Side-chain replacements in an antibody Fv against a carrier domain

The target is a carrier domain-containing protein from Streptomycetaceae, possibly a single domain of it. The site is mostly helical, with exposed hydrophobic side chains among acidic and other polar ones, and extends into neighbouring loops.

Target sequence: MTEDEIRAAVREVALEILELEPEELADEADLEDLGGDSIMRLELVSALQQRLGVRYTVDDEVRINSVKSAVEITQNVLAS

Starting Fv: VH: QVQLVQSGAEVKKPGASVKVSCKASGYTYSRYEMHWVRQAPGQGLEWIGKIEPEDGNTHFNQKFEDRATLTVDRSTSTVYMELSSLRSEDTAVYYCAKQLMTFLLYWGQGTTVTVSS VL: DIQMTQSPSSLSASVGDRVTITCRTSGNINGWLAWYQQKPGKAPKLLIYNAALLLDAVPSRFSGSGSGTDYTLTISSLQPEDFATYYCQHLDWYSVTFGGGTKVEIK

Modelled complex:
């Protein structure tokens, strides 16, 4: 998958879970600052695993806190 | 918030069958596996099996494999657990639970099934 | 299939005590272990996932640790609302296994 394809999937999932409009979700923004709690973050991680066919480690899970970090972590997982 | 609402209490005789429903409501993004777990009075938690709602694939605890059936009605977001050939030791509270990652996050309120002659 | 042995099966402790509950597994589960709290008449409630990660709403007096085949749940200073039964759980691709449970009673 390309970086753009990964970002599009991550943004789609995040917008849905956080109930945001596209312009409200900056890729660098901390999801907690946008109203995401720990349950919503776990929903995001779980949805990304299913959507993208990836398995995150525990360390990967805790490092996913923005669209940007989700894209970077996913790229690393897919490159392994 | 996701809620799992189960059907009401059941009283059955030995040899009968019971069918318990679990309806998911509220928002959920992913199509998680639905699990069934039971708890006999004063006992621990016992996993019965799971169903993958998207394709209907099931996996069971070997103990229940020949008596339990799990089905899904995607149009109503409802999963069903049927247990046949009931015995008195099947008396328990039956929970549905929705998997997130590697754990069971959302739980139904439980359905008491009593098997007595 | 992974076997899970939880100990003790019950304990009595005073408010303020440190409580430790153990879960041992028959094979390496690589930290894929959860801890649940269950109060009478209620469904189990997840406290800790991935051996050591707390949900936001879980009080910081709860902690989890361990690796390989040995895992612990610790309550650093027992409170009256912690009276409950605690279960460890492992989920692999095809099955779920629960520990036998630990009933915590407050003196």
């Amino acid at each position: 998958m390309t970086e753009d394809e990964i970002r599009a999937a991550v943004r789609e999932v995040a917008l849905e879970i956080l109930e945001l409009e596209p312009e409200e979700l900056a890729d660098e923004a901390d999801l907690e600052d946008l109203g995401g709690d720990s349950i919503m973050r776990l929903e995001l991680v779980s949805a990304l695993q299913q959507r993208l066919g990836v398995r995150y480690t525990v360390d990967d899970e805790v490092r996913i806190n923005s669209v940007k970090s989700a894209v970077e972590i996913t790229q690393n997982v897919l490159a392994s | 918030q996701v809620q799992l609402v189960q059907s009401g209490a059941e009283v059955k005789k030995p040899g009968a069958s019971v069918k318990v429903s679990c309806k998911a409501s509220g928002y959920t993004y992913s199509r998680y596996e639905m699990h069934w777990v039971r708890q006999a009075p004063g006992q621990g938690l016992e996993w019965i099996g799971k169903i993958e709602p998207e394709d209907g694939n099931t996996h069971f605890n070997q103990k229940f494999e020949d008596r339990a059936t799990l089905t899904v009605d995607r149009s109503t977001s409802t999963v069903y657990m049927e247990l046949s050939s009931l015995r008195s030791e099947d008396t328990a509270v039956y929970y549905c639970a929705k998997q997130l990652m590697t754990f069971l996050l959302y739980w139904g309120q439980g359905t008491t099934v009593t098997v007595s002659s | 299939d992974i076997q899970m042995t939880q100990s003790p099966s019950s304990l009595s402790a005073s408010v303020g005590d440190r409580v430790t509950i153990t879960c041992r597994t028959s094979g390496n589960i690589n930290g894929w272990l959860a801890w649940y709290q269950q109060k009478p008449g209620k469904a189990p409630k997840l406290l800790i996932y991935n051996a050591a990660l707390l949900l936001d709403a879980v009080p910081s007096r709860f902690s989890g640790s361990g690796s390989g085949t040995d895992y612990t749940l610790t309550i650093s200073s027992l409170q009256p609302e912690d009276f409950a039964t605690y279960y460890c759980q492992h989920l692999d691709w095809y099955s779920v296994t629960f520990g036998g449970g630990t009933k915590v009673e407050i003196k």

Numbering runs sequentially along each chain and follows no antibody scheme. All structures and changes in binding are computed, not measured.

At the start, heavy CDR3 covers target Ile39, Leu42, Glu43, Val45 and Ser46, while heavy CDR1 reaches target Glu16, Ile17, Ala47 and Gln50. The light chain meets target Ser38, Leu42, Val58, Glu61 and Val62. Each trial is compared with the parent sequence, the best design so far.

Trial 1 combines heavy Tyr32Val and Tyr106Arg. Tyr32 rests against target Ser46 and Gln50, and Tyr106 hydrogen-bonds to target Glu43. The pair is predicted to impair binding. The complex cannot be placed reliably, so no new contacts are available to explain the loss.

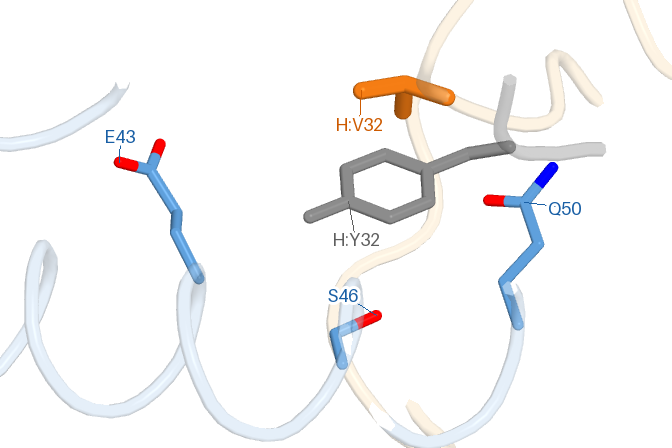
Heavy Tyr32Val near target Glu43, Ser46 and Gln50, with the old side chain gray, the new one orange and target residues blue. Only one of the repeated predictions is pictured each time, with dashes for its possible hydrogen bonds; the text follows the consensus of the predictions, so the two can differ.

Trial 2 makes heavy Tyr27Gly and Tyr32Asp, replacing rings that touch target Glu16 and Ile17, and Ser46 and Gln50, respectively. Predicted affinity is about the same, and the parent sequence stays. Gly27 makes no lasting contact, but Asp32 hydrogen-bonds to target Ser46 and Gln50, which may compensate.

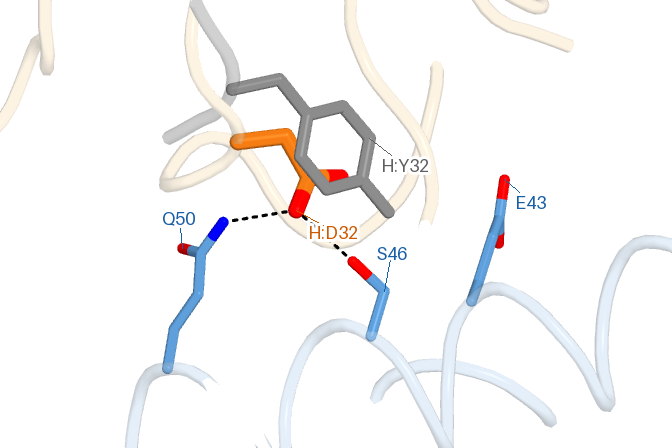
Heavy Tyr32Asp with target Glu43, Ser46 and Gln50.

Trial 3 pairs light Leu53Ser with Trp93Asp. Leu53 lies against target Val62, and Trp93 only grazes target Arg55. The modelled interface improves, and both replacements enter the parent sequence. Asp93 forms a salt bridge with that arginine, while Ser53 hardly reaches the valine. The charge pairing is a plausible cause, although neither replacement is tested alone and heavy CDR1 contacts also shift.

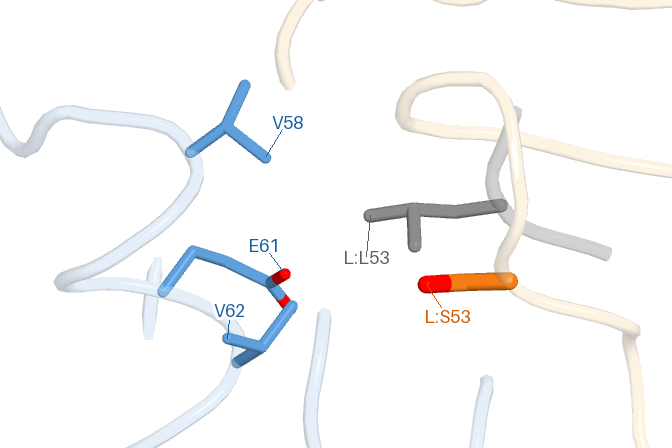
Light Leu53Ser beside target Val58, Glu61 and Val62.

Trial 4 introduces heavy Ser30Phe and light Asp56Glu. The serine hydrogen-bonds to target Glu43 and touches Ser46 and Ala47; the aspartate hydrogen-bonds to target Ser38, close to Asp37. Predicted affinity is lower. Phe30 finds no stable partner, and Glu56 keeps only part of the hydrogen bonding while staying near a like charge. Either loss of polar contact could be responsible.

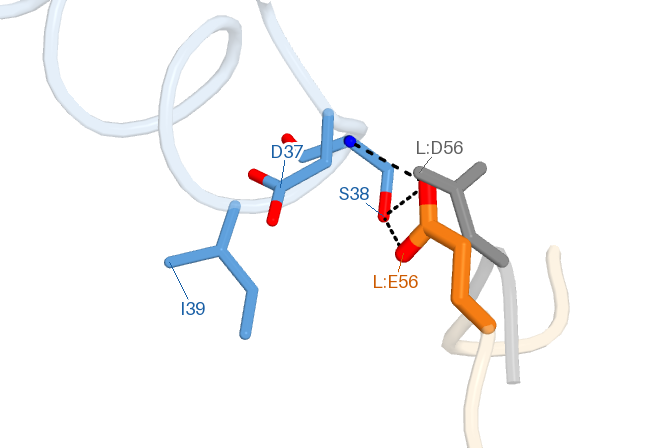
Light Asp56Glu with target Asp37, Ser38 and Ile39.

Trial 5 tests light Asn30Leu and Ser53Val, where the old residues just brush target Val58 and Val62, respectively. The modelled interface deteriorates. Both new side chains remain marginal, and light Trp32 loses contact with target Thr57. The added hydrophobic surface apparently finds little to bury itself against.

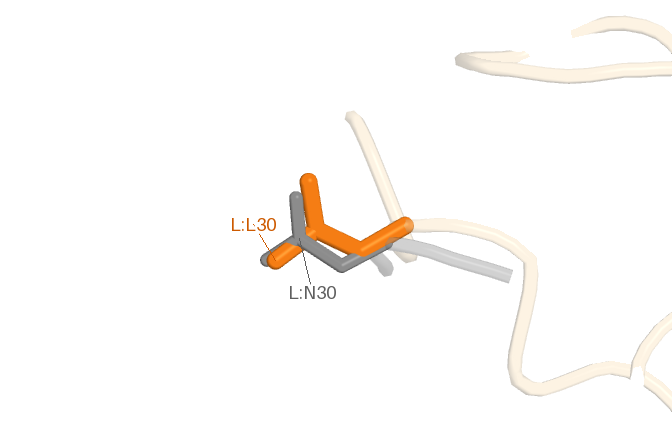
Light Asn30Leu, with no target residue near enough to draw.

Trial 6 makes heavy Leu105Arg and light Asn50Trp. Leu105 sits against target Ile39, while Asn50 touches target Val58 and hydrogen-bonds to Glu61. Predicted affinity is far lower, and no dependable binding arrangement emerges. A charge at a hydrophobic contact, or a bulky ring replacing a compact amide, could each disrupt the fit.

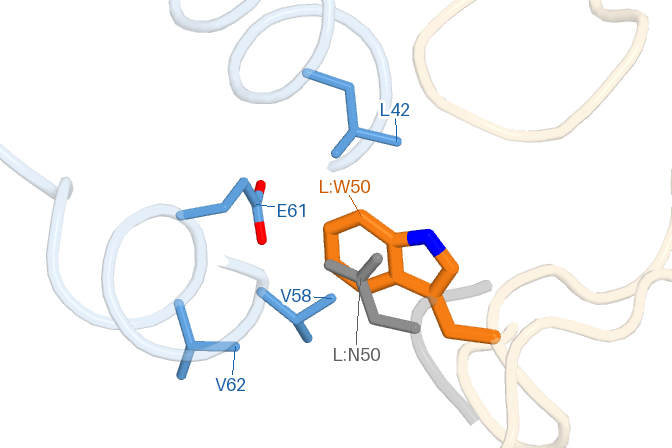
Light Asn50Trp among target Leu42, Val58, Glu61 and Val62.

Trial 7 is the single replacement heavy Met101Tyr, at a CDR3 position touching target Val45 and Ser46. Predicted binding is essentially unchanged, so methionine stays. The tyrosine spreads across target Leu42, Val45, Gln49 and Glu61, but this broader contact brings no clear benefit here.

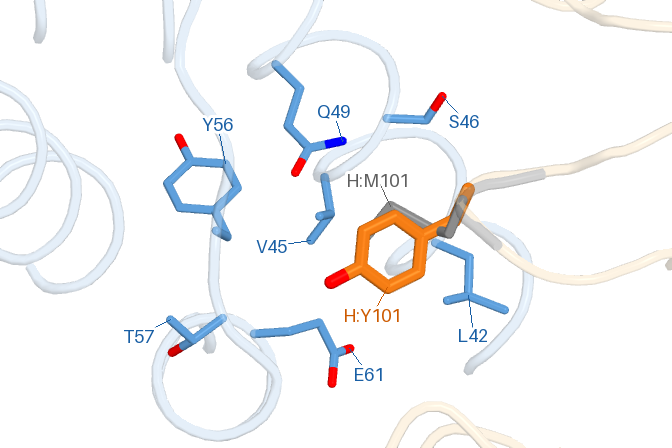
Heavy Met101Tyr with target Leu42, Val45, Ser46, Gln49 and Glu61.

Trial 8 combines heavy Met101Phe with light Tyr49Ser. The methionine contacts target Val45 and Ser46; the tyrosine, a framework residue, hydrogen-bonds to target Arg41 and leans on Leu42. The modelled interface deteriorates sharply. The docking is too uncertain to assign contacts, though removing the framework ring may leave the target leucine less covered.

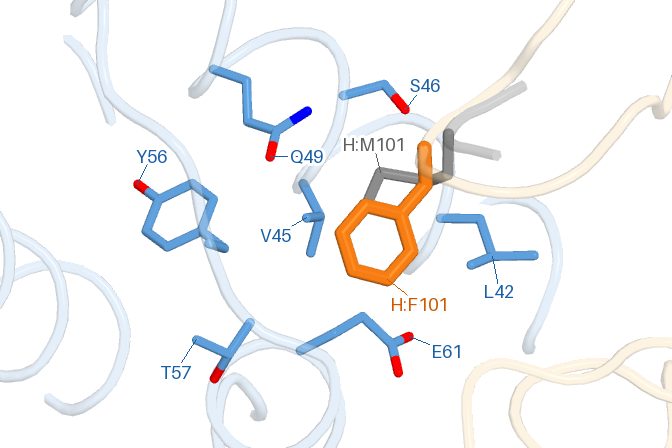
Heavy Met101Phe near target Leu42, Val45, Ser46 and Glu61.

Trial 9 tries light Tyr49Thr and Ser53Leu. Tyr49 engages target Arg41 and Leu42, whereas Ser53 scarcely meets target Val62. These replacements are predicted to impair binding. Leu53 regains its contact with the valine, but Thr49 holds nothing consistently. Together with trial 8, this suggests that light position 49 needs the tyrosine's reach.

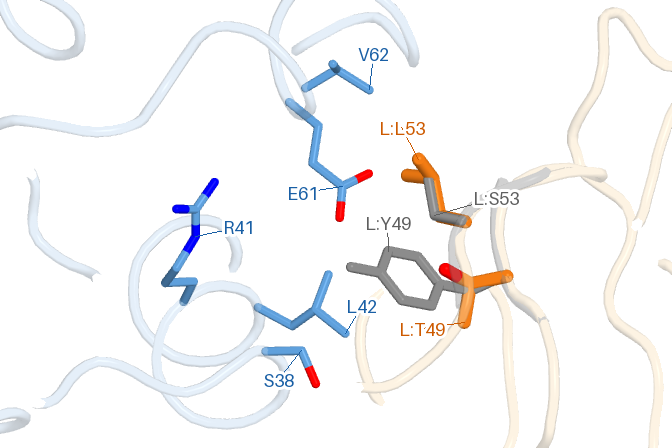
Light Tyr49Thr and Ser53Leu with target Arg41, Leu42, Glu61 and Val62.

Trial 10 takes heavy Ser30Phe alone, replacing the serine that bonds to target Glu43 beside Ser46 and Ala47. Predicted affinity is lower. The ring now contacts target Ile17 and Ala47 but cannot supply the hydroxyl's hydrogen bond. A small polar residue seems to suit this spot better, consistent with trial 4.

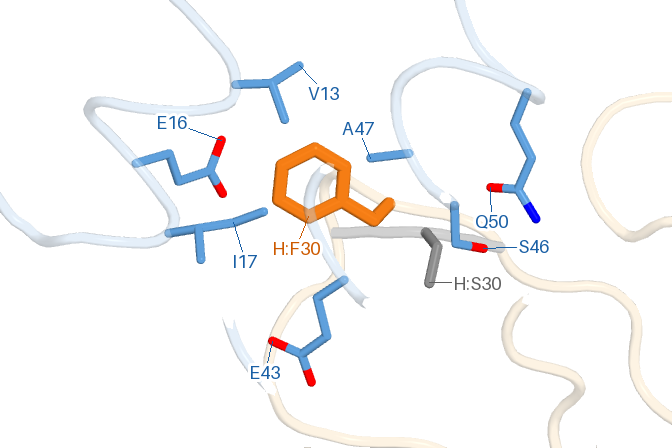
Heavy Ser30Phe among target Ile17, Glu43, Ser46 and Ala47.

Trial 11 makes heavy Thr102Tyr, at a CDR3 residue with no persistent target contact. The replacement is predicted to improve binding greatly and joins the parent sequence. Tyr102 hydrogen-bonds to target Gln49, probably because the longer side chain carries its hydroxyl to an amide that threonine cannot reach.

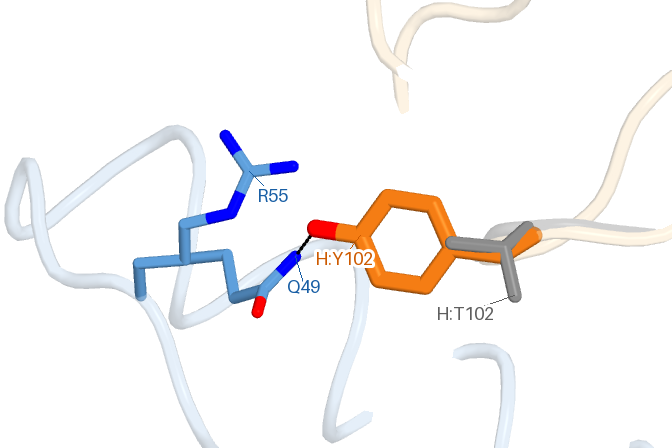
Heavy Thr102Tyr beside target Gln49 and Arg55.

Trial 12 pairs heavy Met101Tyr with light Trp32Tyr. Met101 touches target Val45 and Ser46, and Trp32 covers target Thr57 and Val58. The modelled interface deteriorates. Tyr101 again spreads widely, and light Tyr32 adds a hydrogen bond to the backbone of target Tyr56. However, heavy Ser30 and light Asp56 lose hydrogen bonds to target Ser46 and Ser38, respectively. Given trial 7, the smaller light-chain ring is the likelier cause.

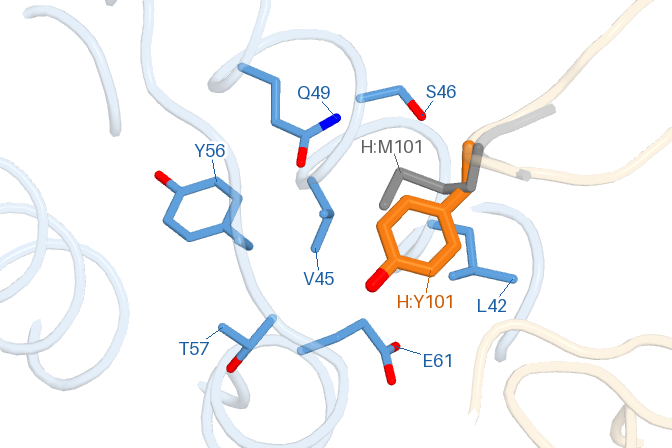
Heavy Met101Tyr near target Val45, Ser46, Gln49 and Tyr56.

Trial 13 introduces heavy Thr28Ser and light Asp56Ala. Thr28 skims target Glu43, while Asp56 touches target Asp37 and hydrogen-bonds to the backbone and side chain of Ser38. Predicted affinity is much lower. Ser28 is as peripheral as before, but Ala56 loses the hydrogen bonds. This suggests that they outweigh any repulsion between the neighbouring aspartates.

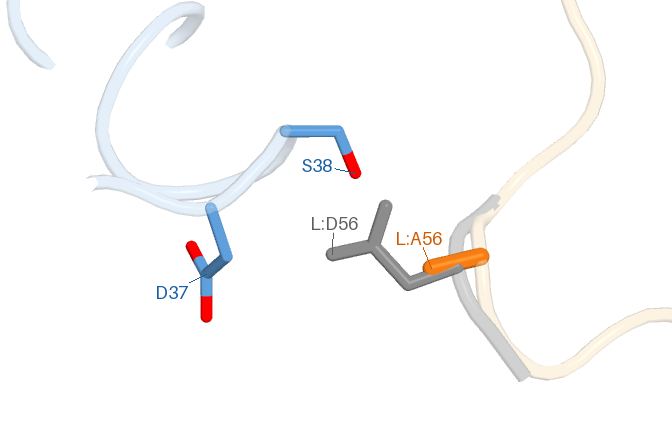
Light Asp56Ala with target Asp37 and Ser38.

Trial 14 combines heavy Leu100Val and light Trp32Tyr. The leucine lies on target Leu42 and Glu43, the tryptophan on target Thr57 and Val58. The pair is predicted to impair binding severely. Val100 keeps the same partners, light Tyr32 bonds to the backbone of target Val58 but leaves Thr57, and heavy Leu105 loses target Ile39. Smaller side chains may loosen the fit despite gains elsewhere.

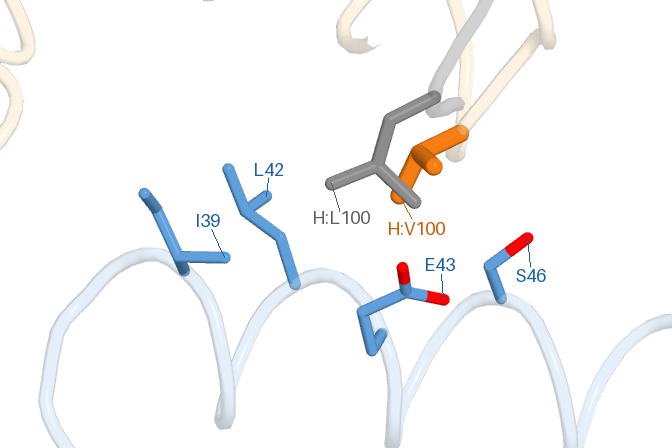
Heavy Leu100Val among target Ile39, Leu42, Glu43 and Ser46.

Trial 15 makes heavy Met101Tyr and Phe103Val. Met101 meets target Val45 and Ser46, and Phe103 rests on target Leu42. Predicted affinity is higher, and both replacements are carried forward. Val103 still touches the leucine. Tyr101 contacts target Leu42, Val45, Gln49 and Glu61, hydrogen-bonds through its own backbone to target Ser46, and bonds to the backbone of target Tyr56. Heavy Tyr29 and Tyr106 gain hydrogen bonds to target Arg51 and Glu43, though some light-chain contacts lapse. Valine may give the tyrosine room that it lacks in trials 7 and 12, but it is not tested alone.

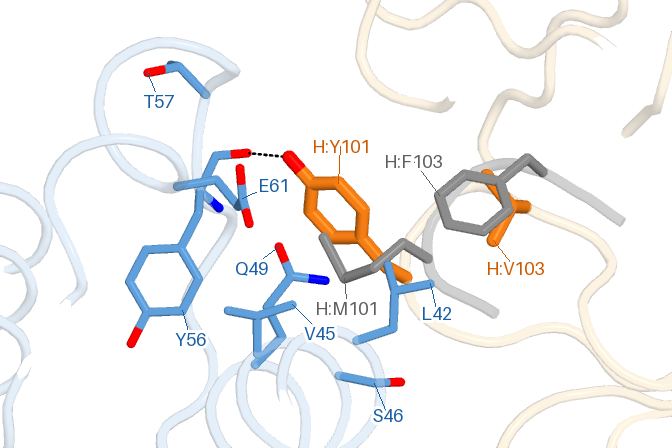
Heavy Met101Tyr and Phe103Val with target Leu42, Val45, Gln49, Tyr56 and Glu61.

Trial 16 tests heavy Leu105Phe, where the leucine contacts target Ile39. Predicted affinity hardly moves, and leucine is retained. Phenylalanine touches the same residue, suggesting that either hydrophobic shape serves.

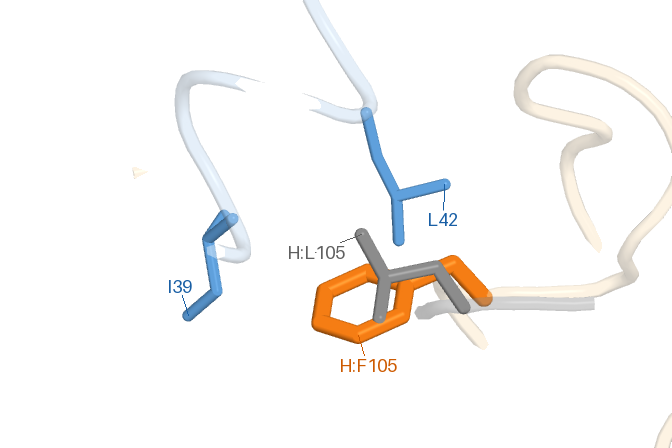
Heavy Leu105Phe beside target Ile39 and Leu42.

The best design comes from trial 15 and carries heavy Met101Tyr, Thr102Tyr and Phe103Val with light Leu53Ser and Trp93Asp. Its interface is modelled with confidence, and its predicted affinity is far higher than at the start.

Final Fv: VH: QVQLVQSGAEVKKPGASVKVSCKASGYTYSRYEMHWVRQAPGQGLEWIGKIEPEDGNTHFNQKFEDRATLTVDRSTSTVYMELSSLRSEDTAVYYCAKQLYYVLLYWGQGTTVTVSS VL: DIQMTQSPSSLSASVGDRVTITCRTSGNINGWLAWYQQKPGKAPKLLIYNAASLLDAVPSRFSGSGSGTDYTLTISSLQPEDFATYYCQHLDDYSVTFGGGTKVEIK

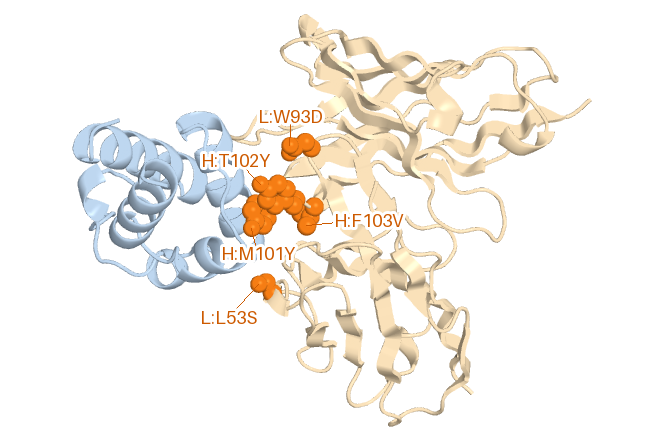
The final complex, with the target pale blue, the binder pale orange and side chains that differ from the start as orange spheres.

The predictions favor a hydrophobic heavy CDR3 over target Ile39, Leu42 and Val45: leucine at 100, tyrosine at 101 together with valine at 103, and leucine or phenylalanine at 105. Heavy Tyr102 gives the clearest single gain, although its bond to target Gln49 is not evident in the final model.

Around this centre, they favor matched polar partners: light Asp93 for target Arg55, light Asp56 for target Ser38, light Asn50 for target Glu61, and a small serine at heavy 30. Light Tyr49 and Trp32 appear best left as they are. Designs fare worse in the models with phenylalanine at heavy 30, arginine at heavy 105 or 106, valine at heavy 100, or alanine or glutamate at light 56. Most of these preferences come from paired replacements, so each residue's share remains an inference.